# Side-chain replacements in a nanobody directed at a DUF3892 protein

The surface covered by the nanobody is built from β-strands and connecting loops of a DUF3892 domain-containing protein from Flavobacterium. It presents tryptophans, tyrosines and aliphatic side chains, interspersed with small polar residues. All structures and binding effects described here are predicted by computation, and none is measured in the laboratory.

Target sequence: MERYYISQVRKDIHGVVTDVMLHFSNSQTLSIIGIKNTAFVIQLINSGNSVYTMIWGYPTWHSGAEVSVVRSADGRSYLRTNRNQNDRDNLDNLFPLQN

Starting nanobody: QVQLVESGGGLVQAGGSLRLSCAASGRTSDILAMGWFRQAPGKEREFVAVVNVIVGSTDYAHSVKGRFTISRDNAKNTVYLQMNSLKPEDTAVYYCAVPTGLGFFSDDAYWGQGTQVTVSS

Folding the sequences together gives this model.
């Protein structure tokens, strides 16, 4: 199954995600793509690609919640995780980008 | 492909300490986690400790929490297992491992050759 994963986020002063650490997975491997801005990720999703959060938990990294594109009242697009059973899987709860 | 080389095993008395090392080489740029497993004679291989390569978070098996510490040297792609307050039950071959994807470490993960730890009473 081919998917993209987000492991870390950077947020602006309003708490809105602006950049992510992006990874790509096929059925055999998981590789680092690098830091990408929100517009890049929105384009991935709008082009039909699956994007999920990637969550650290016992004993290692796990697939988290699906990421979707949401349109705000002012017409801007932003990223949001679809609700699942675990708030820790949410985009807002990922580790900050460390650069 | 990734190669893993363990060192630091040996014979130690109960209550003593050892520090294991695992050096990774080869295609190391995509490593996201590194861990330690152990296998005692007649038992299945069991999880001991893991470190998150991206953010440095760690997790441990309940049997070793508070006694063992995993750490990593980012510059050298080397992971360490500091083992304190050793017990005879800790006697095993200790293996370093790197998973090839998300989820549990599996037999398809990269594994080292193992290093023997023997704890005498």

Residues are numbered sequentially along each chain, not by an antibody scheme. In the starting model, the nanobody's CDR2 gathers around the target's Trp56 and Trp61, while CDR1 and CDR3 each make a backbone hydrogen bond to Trp61. Framework residue Phe47 rests against the target's Tyr58 and Pro59.

Every replacement is made in the nanobody. Each mutant is built on, and compared with, the best design so far, called the incumbent.

## 1. Pro99Ala/Asp108Phe

The double replacement Pro99Ala/Asp108Phe in CDR3 is predicted to be beneficial. Neither original residue holds a steady contact, whereas Phe108 packs against the target's Thr60 and Ala99 grazes it. Nanobody Leu32, Thr100 and Phe104 gain contacts with target Met54, Thr29 and His62, respectively, although CDR1 loses packing on target Ser31 and Ile32. An aromatic ring may cover the threonine's methyl group better than a carboxylate, but the two replacements cannot be credited separately. The mutant becomes the incumbent.

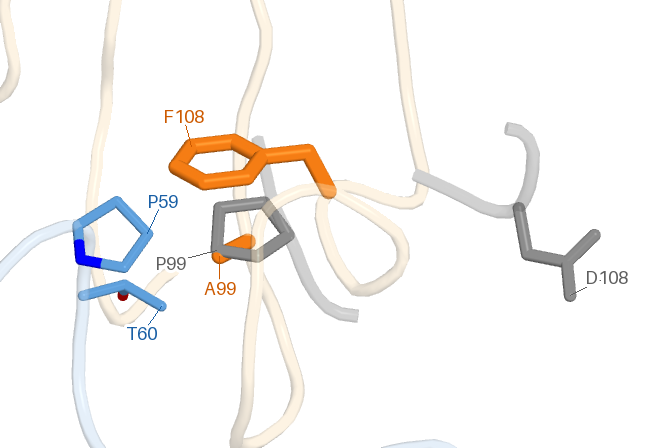
Asp108Phe and Pro99Ala beside target Pro59 and Thr60, with the old binder laid onto the new pose, old side chains gray, new ones orange and target residues blue. Throughout, dashed lines are the polar contacts of just the one model drawn; the description keeps to bonds found in a majority of the models.

## 2. Asp30Ser/Ile54Leu/Ser57Lys

Combining Asp30Ser in CDR1 with Ile54Leu/Ser57Lys in CDR2 is predicted to be advantageous. Position 30 stays marginal, and Leu54 packs on the target's His23 and Trp61 as isoleucine did. Where Ser57 only brushes target Trp56 and Phe95, Lys57 packs on both, plausibly through its long methylene chain. Nanobody Asp107 gains target Thr60, while Gly103 loses its backbone hydrogen bond to target Trp61 and Phe104 leaves target His62. All three replacements are carried forward, with their individual shares unresolved.

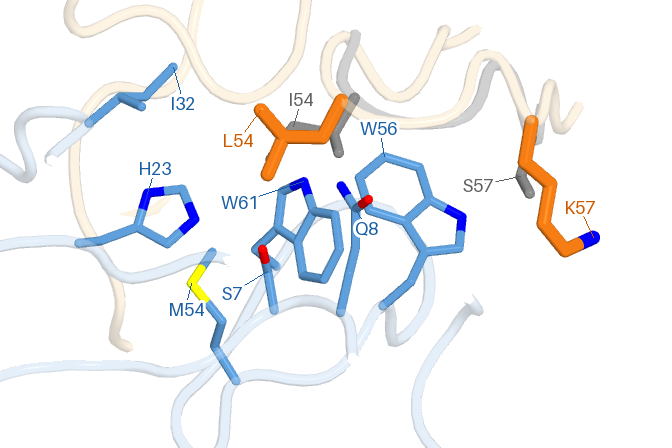
Ile54Leu and Ser57Lys, with target residues including His23, Trp56 and Trp61.

## 3. Leu54Val

Leu54Val, in CDR2, is predicted to be strongly deleterious. Valine keeps the target's Trp61 but exchanges His23 for Gln8. The shorter, β-branched side chain probably fills the space between histidine and tryptophan less well. The nanobody's Gly103 regains its backbone bond to Trp61, which does not compensate, and Leu54 stays.

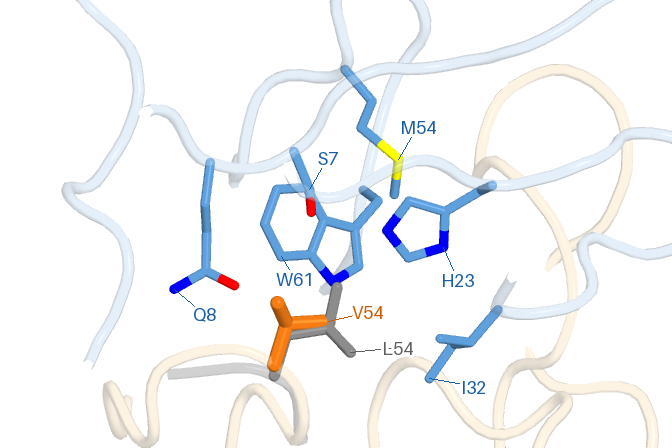
Leu54Val among target Gln8, His23, Met54 and Trp61.

## 4. Val55Thr

At the next CDR2 position, Val55Thr is predicted to be damaging. Valine packs on the target's Gln8 and Phe95, and threonine retains only Phe95. Nanobody Asp107 also loses target Thr60, though the Gly103 backbone bond returns. Since the two side chains are similar in shape, the likely cost is putting a hydroxyl in place of a methyl beside an aromatic ring. Valine is retained.

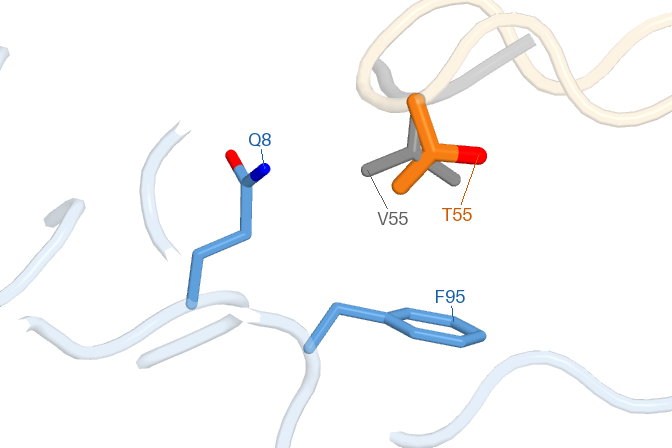
Val55Thr beside target Gln8 and Phe95.

## 5. Asn52Arg/Asp107Ala

Asn52Arg/Asp107Ala, spanning CDR2 and CDR3, is predicted to be severely damaging. In the incumbent, Asn52 packs on the target's Trp56 and Trp61 and hydrogen-bonds to the latter, while Asp107 lies against target Thr60. The mutant cannot be placed reliably, so its contacts are unknown. Arginine may be too long for the asparagine's site, but this pair alone cannot assign the fault. Neither replacement is kept.

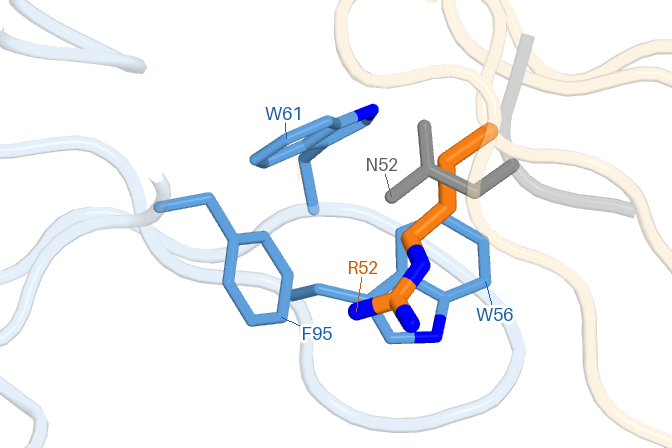
Asn52Arg with target Trp56, Trp61 and Phe95.

## 6. Leu32Gln/Asn52Phe/Val55Ile

A strongly deleterious effect is predicted for Leu32Gln/Asn52Phe/Val55Ile, in CDR1 and CDR2. The incumbent's Leu32 packs on target Leu30, Met54 and Trp61, and glutamine would bring a polar amide to this hydrophobic patch. Phe52 would forfeit asparagine's side-chain hydrogen bonding, and Ile55 would add bulk near target Gln8 and Phe95. Any of these could contribute, and no dependable binding arrangement emerges to distinguish them. The incumbent stands.

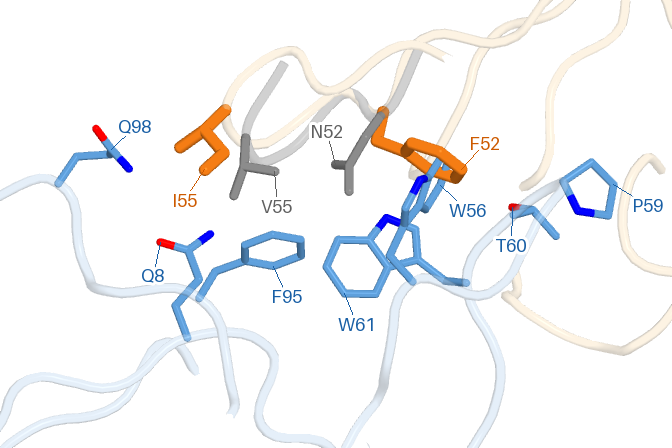
Val55Ile and Asn52Phe, laid onto the earlier design's pose, with target residues including Gln8, Trp56, Trp61 and Phe95.

## 7. Leu54Tyr/Thr100Leu/Gly101Glu

Leu54Tyr in CDR2, together with Thr100Leu/Gly101Glu in CDR3, is predicted to be highly damaging. In the incumbent, Thr100 packs on target Thr29 and pairs its backbone with target Leu30, while Gly101 skims that strand and Trp61. Glutamate might crowd this close approach, or tyrosine might overfill the leucine's site beside target His23. With the mutant's position uncertain, both explanations remain conjecture, and it is set aside.

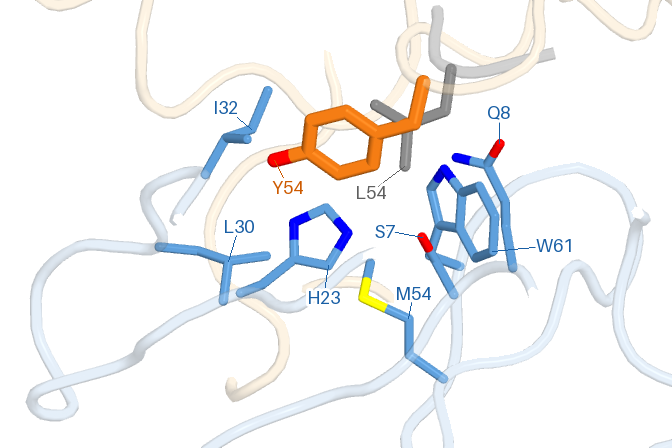
Leu54Tyr among target Gln8, His23, Ile32, Met54 and Trp61.

## 8. Ser29Phe/Lys57Asn

The CDR1 and CDR2 pair Ser29Phe/Lys57Asn is predicted to be neutral. Phe29 reaches the target's Ile32 no better than serine does, and Asn57 keeps target Phe95 while giving up Trp56. The lysine's contact with the tryptophan thus appears dispensable here, unless the two replacements offset each other. The incumbent is unchanged.

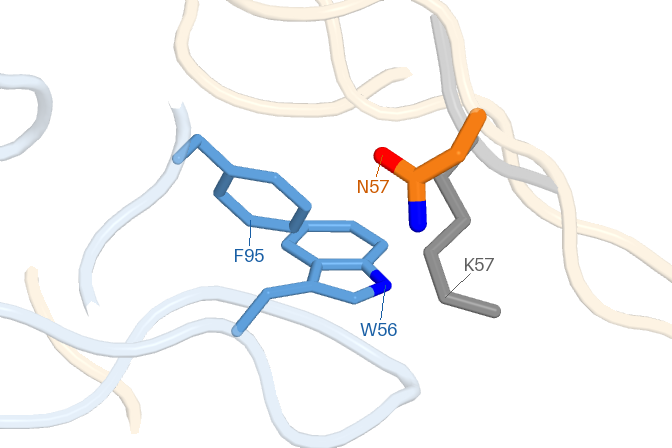
Lys57Asn beside target Trp56 and Phe95.

## 9. Asp59Glu

Lengthening a CDR2 acid through Asp59Glu is predicted to be tolerated, with no clear gain. Glutamate preserves the aspartate's hydrogen bond to the target's Trp56 and adds packing on that residue. The site seems to have room for another methylene, whose contact may be offset by greater flexibility. Asp59 remains.

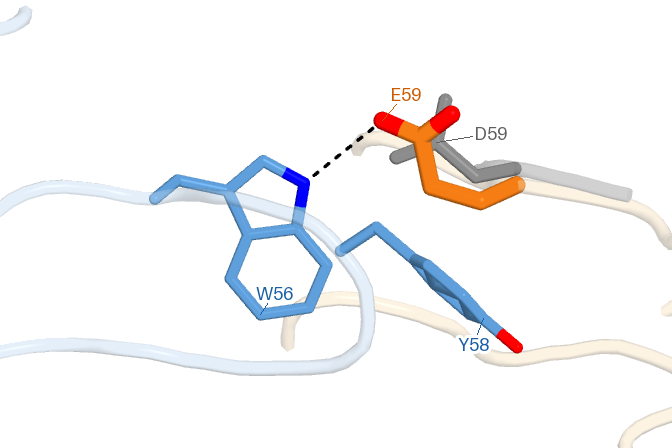
Asp59Glu beside target Trp56 and Tyr58.

## 10. Asp59Leu

Asp59Leu, at the same position, is predicted to be neutral. Leucine cannot make the side-chain hydrogen bond to the target's Trp56, and instead packs on Trp56 and Gly57. Nonpolar contact apparently makes up for the polar one in this background. The replacement is not adopted here.

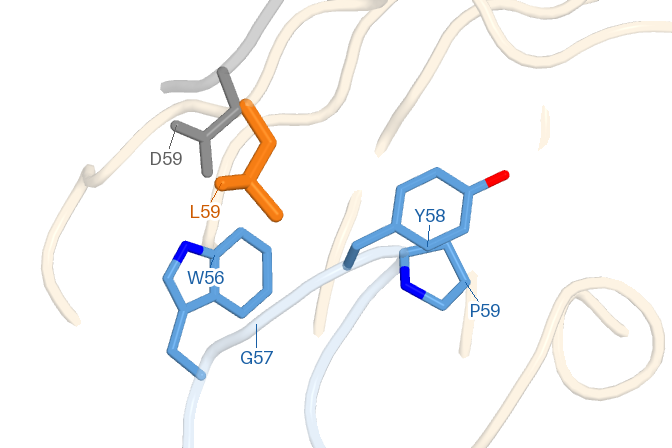
Asp59Leu with target Trp56, Gly57, Tyr58 and Pro59.

## 11. Ser29Leu/Leu102Phe

Ser29Leu/Leu102Phe, in CDR1 and CDR3, is predicted to be tolerated without improving on the incumbent. Position 29 again only grazes the target's Ile32. Phe102 meets the same target residues as leucine: Tyr5, Leu30, Met54, Trp61, His62 and Ser63. This largely hydrophobic site seems to accept either an aliphatic or an aromatic occupant. Neither replacement is carried forward.

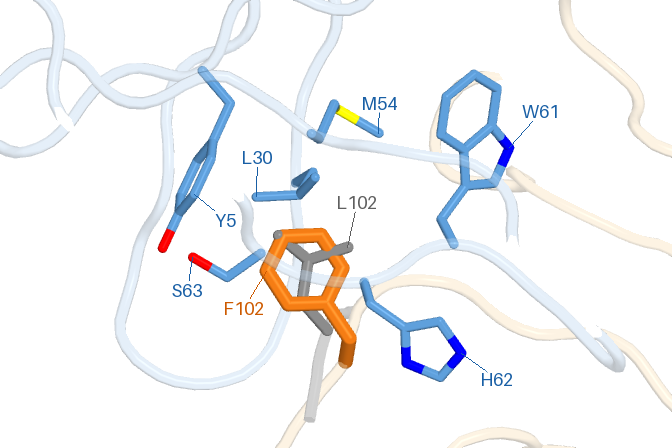
Leu102Phe among target Tyr5, Leu30, Met54, Trp61, His62 and Ser63.

## 12. Leu54Ser

For Leu54Ser in CDR2, the predicted effect is severely deleterious. The leucine's packing on target His23 and Trp61 gives way to a model with no trustworthy placement. Serine is both small and polar, and taken with the valine result this suggests that the site needs a hydrophobic side chain of sufficient reach. Leucine stays.

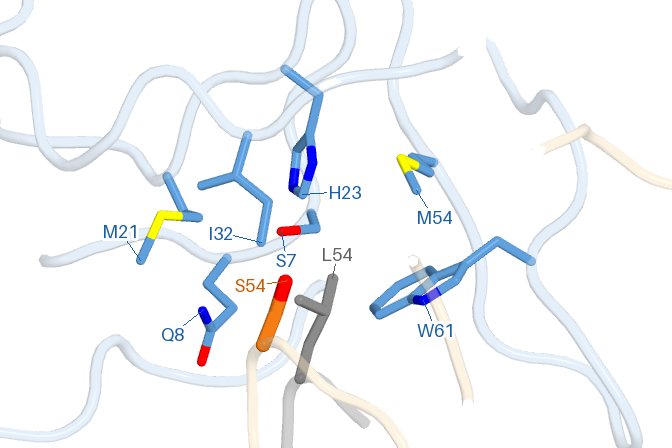
Leu54Ser with target residues including Met21, His23, Met54 and Trp61.

## 13. Asn52Arg

On its own, Asn52Arg is predicted to be strongly damaging. As in mutant 5, the complex cannot be modelled with confidence, so this CDR2 replacement suffices to account for that earlier result. A compact amide probably fits against the target's Trp56 and Trp61 where a long, charged side chain cannot. Asn52 is retained.

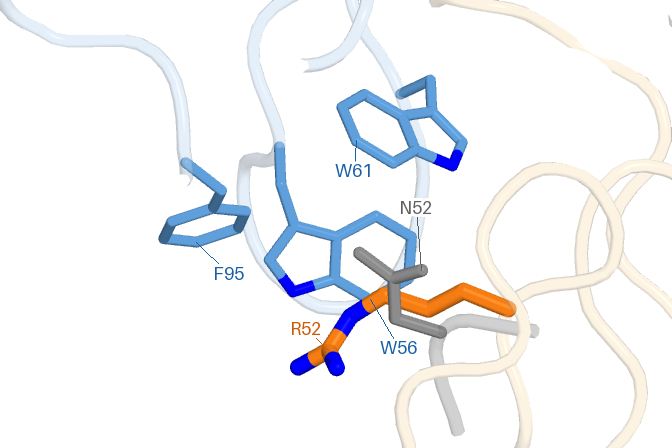
Asn52Arg near target Trp56, Trp61 and Phe95.

## 14. Asp107Ala

Asp107Ala alone is predicted to be beneficial, an effect that its partner masks in mutant 5. Alanine makes less contact with the target's Thr60 than aspartate does, but the rest of CDR3 engages more fully. Gly103 recovers its backbone bond to target Trp61, Phe104 packs on target Pro59, and Phe105 on target Tyr58. Removing the carboxylate may let the loop settle against this uncharged stretch. This mutant is the new incumbent.

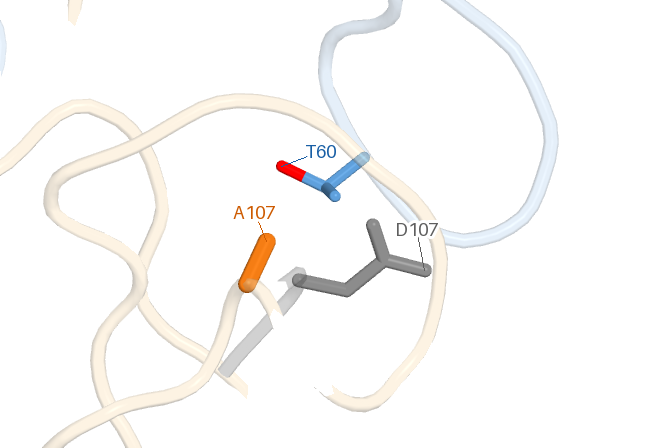
Asp107Ala beside target Thr60.

## 15. Leu32Ala/Val50Ile/Phe104Tyr

Leu32Ala/Val50Ile/Phe104Tyr, which alters all three CDRs, is predicted to be highly deleterious. In the incumbent, these positions cover target Leu30 and Met54, Trp56, and Pro59 and His62, respectively. Alanine would withdraw hydrophobic bulk, while isoleucine and tyrosine would add a methyl and a hydroxyl at existing contacts. The mutant has no reliable pose and the cause is not isolated, so all three original residues remain.

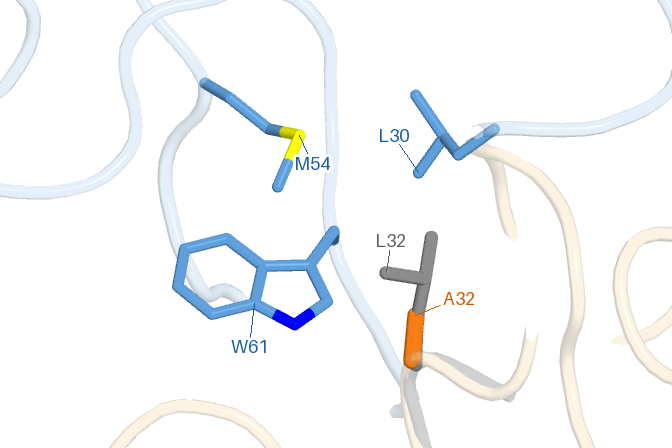
Leu32Ala with target Leu30, Met54 and Trp61.

## 16. Asp59Leu

Made in the Ala107 background, Asp59Leu is predicted to be advantageous. The CDR2 leucine again trades a hydrogen bond to the target's Trp56 for packing on Trp56 and Gly57, and now nanobody Ala99 also packs on target Thr60. The local contacts match those of mutant 10 and do not explain the different outcome, though a resettled CDR3 may make the exchange worthwhile. Leu59 joins the incumbent.

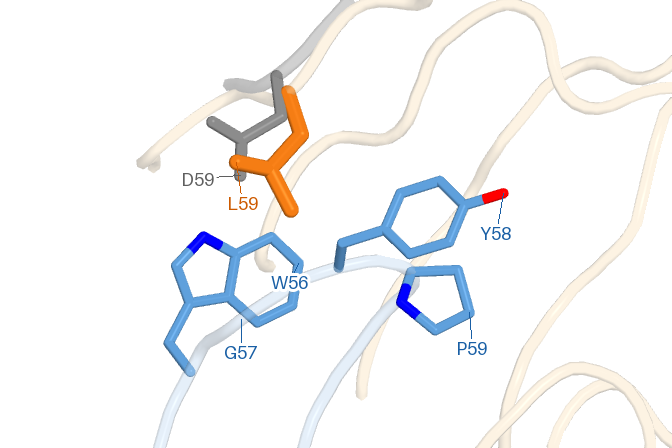
Asp59Leu beside target Trp56, Gly57, Tyr58 and Pro59.

## 17. Lys57Tyr/Gly103His

A severely damaging effect is predicted for Lys57Tyr/Gly103His, in CDR2 and CDR3. Tyr57 keeps the target's Phe95 but loses Trp56, and His103 has no steady contact where glycine bonds to the backbone of target Trp61. Nanobody Asn52 gains a hydrogen bond to Trp61, without rescuing the design. Mutant 8 tolerates the same contact loss at position 57, which casts suspicion on the histidine, perhaps through distortion of the loop. Neither replacement is isolated, however, and both are rejected.

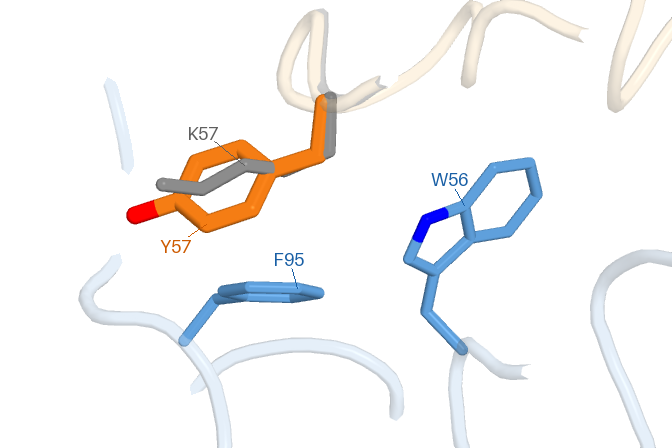
Lys57Tyr beside target Trp56 and Phe95.

## 18. Ala99Thr

In CDR3, Ala99Thr is predicted to be neutral. Both side chains pack on the target's Thr60, and nanobody Leu59 gains a contact with target Pro59. A slightly larger, more polar residue appears to fit without adding much, and alanine is kept.

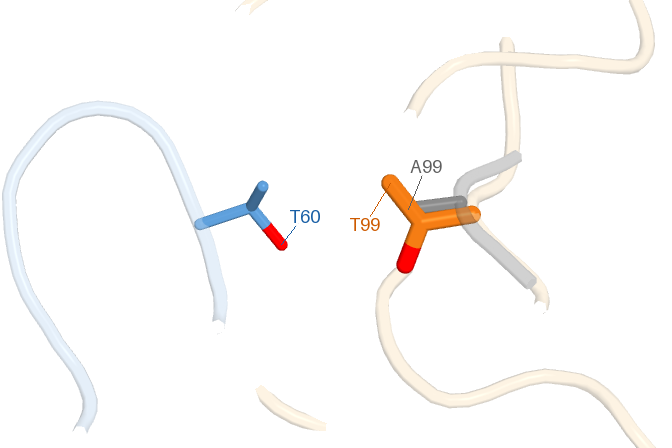
Ala99Thr beside target Thr60.

## 19. Val53Thr/Lys57Asn/Ala99Pro

Val53Thr/Lys57Asn in CDR2, combined with Ala99Pro in CDR3, is predicted to be strongly deleterious. Position 53 has no steady contact in either form, Asn57 again loses the target's Trp56, and Pro99 only brushes target Thr60. Nanobody Leu32 gains target Ile32. These modest shifts do not explain so large a decline. The restored proline may constrain CDR3, or Thr53 may unsettle CDR2 from within. The incumbent stands.

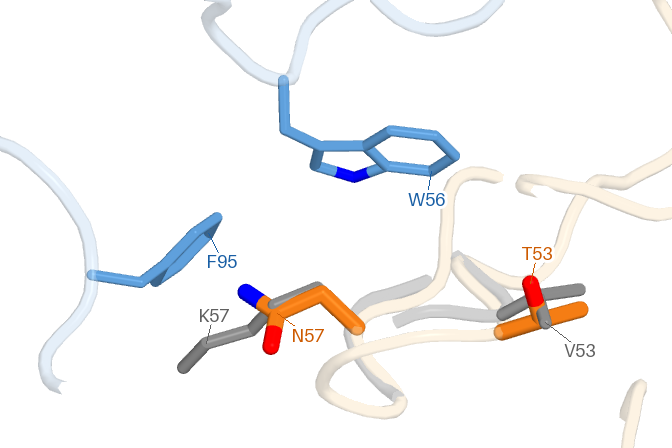
Lys57Asn and Val53Thr with target Trp56 and Phe95.

## The final design

The best design is mutant 16, which carries Asp30Ser/Ile54Leu/Ser57Lys/Asp59Leu/Pro99Ala/Asp107Ala/Asp108Phe. It is predicted to be greatly advantageous relative to the starting nanobody, and its interface is modelled with confidence.

Final nanobody: QVQLVESGGGLVQAGGSLRLSCAASGRTSSILAMGWFRQAPGKEREFVAVVNVLVGKTLYAHSVKGRFTISRDNAKNTVYLQMNSLKPEDTAVYYCAVATGLGFFSAFAYWGQGTQVTVSS

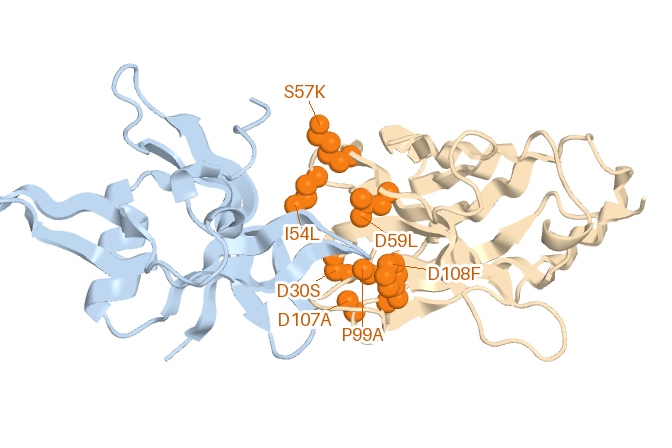
The whole final complex, with the target pale blue, the binder pale orange and side chains that differ from the start as orange spheres.

## What the target asks of a binder

The predictions favor close, mostly nonpolar coverage of the target's Trp56 and Trp61. The clearest needs lie in the nanobody's CDR2: a compact asparagine at 52 against both tryptophans, a leucine-sized hydrophobe at 54 against Trp61, and a nonpolar valine at 55 against target Phe95. Leucine at 59 helps once Ala107 is present, while position 57 accepts lysine and, in one background, asparagine.

On the target's Leu30 and Met54, the favored designs place Leu32 and a large hydrophobe at 102, either leucine or phenylalanine. Nanobody Thr100 and Gly103 supply backbone hydrogen bonds to target Leu30 and Trp61, although the Gly103 bond alone does not track the outcomes. Along target Tyr58, Pro59 and Thr60, the predictions favor an uncharged surface, with phenylalanines at nanobody positions 47, 104, 105 and 108, alanine at 107, and alanine or threonine at 99.

The replacements most clearly to avoid are arginine at 52, valine or serine at 54, and threonine at 55. Replacing Leu32, Gly101 or Gly103, or restoring Pro99, also warrants caution, although the predicted harm there comes only from combined replacements.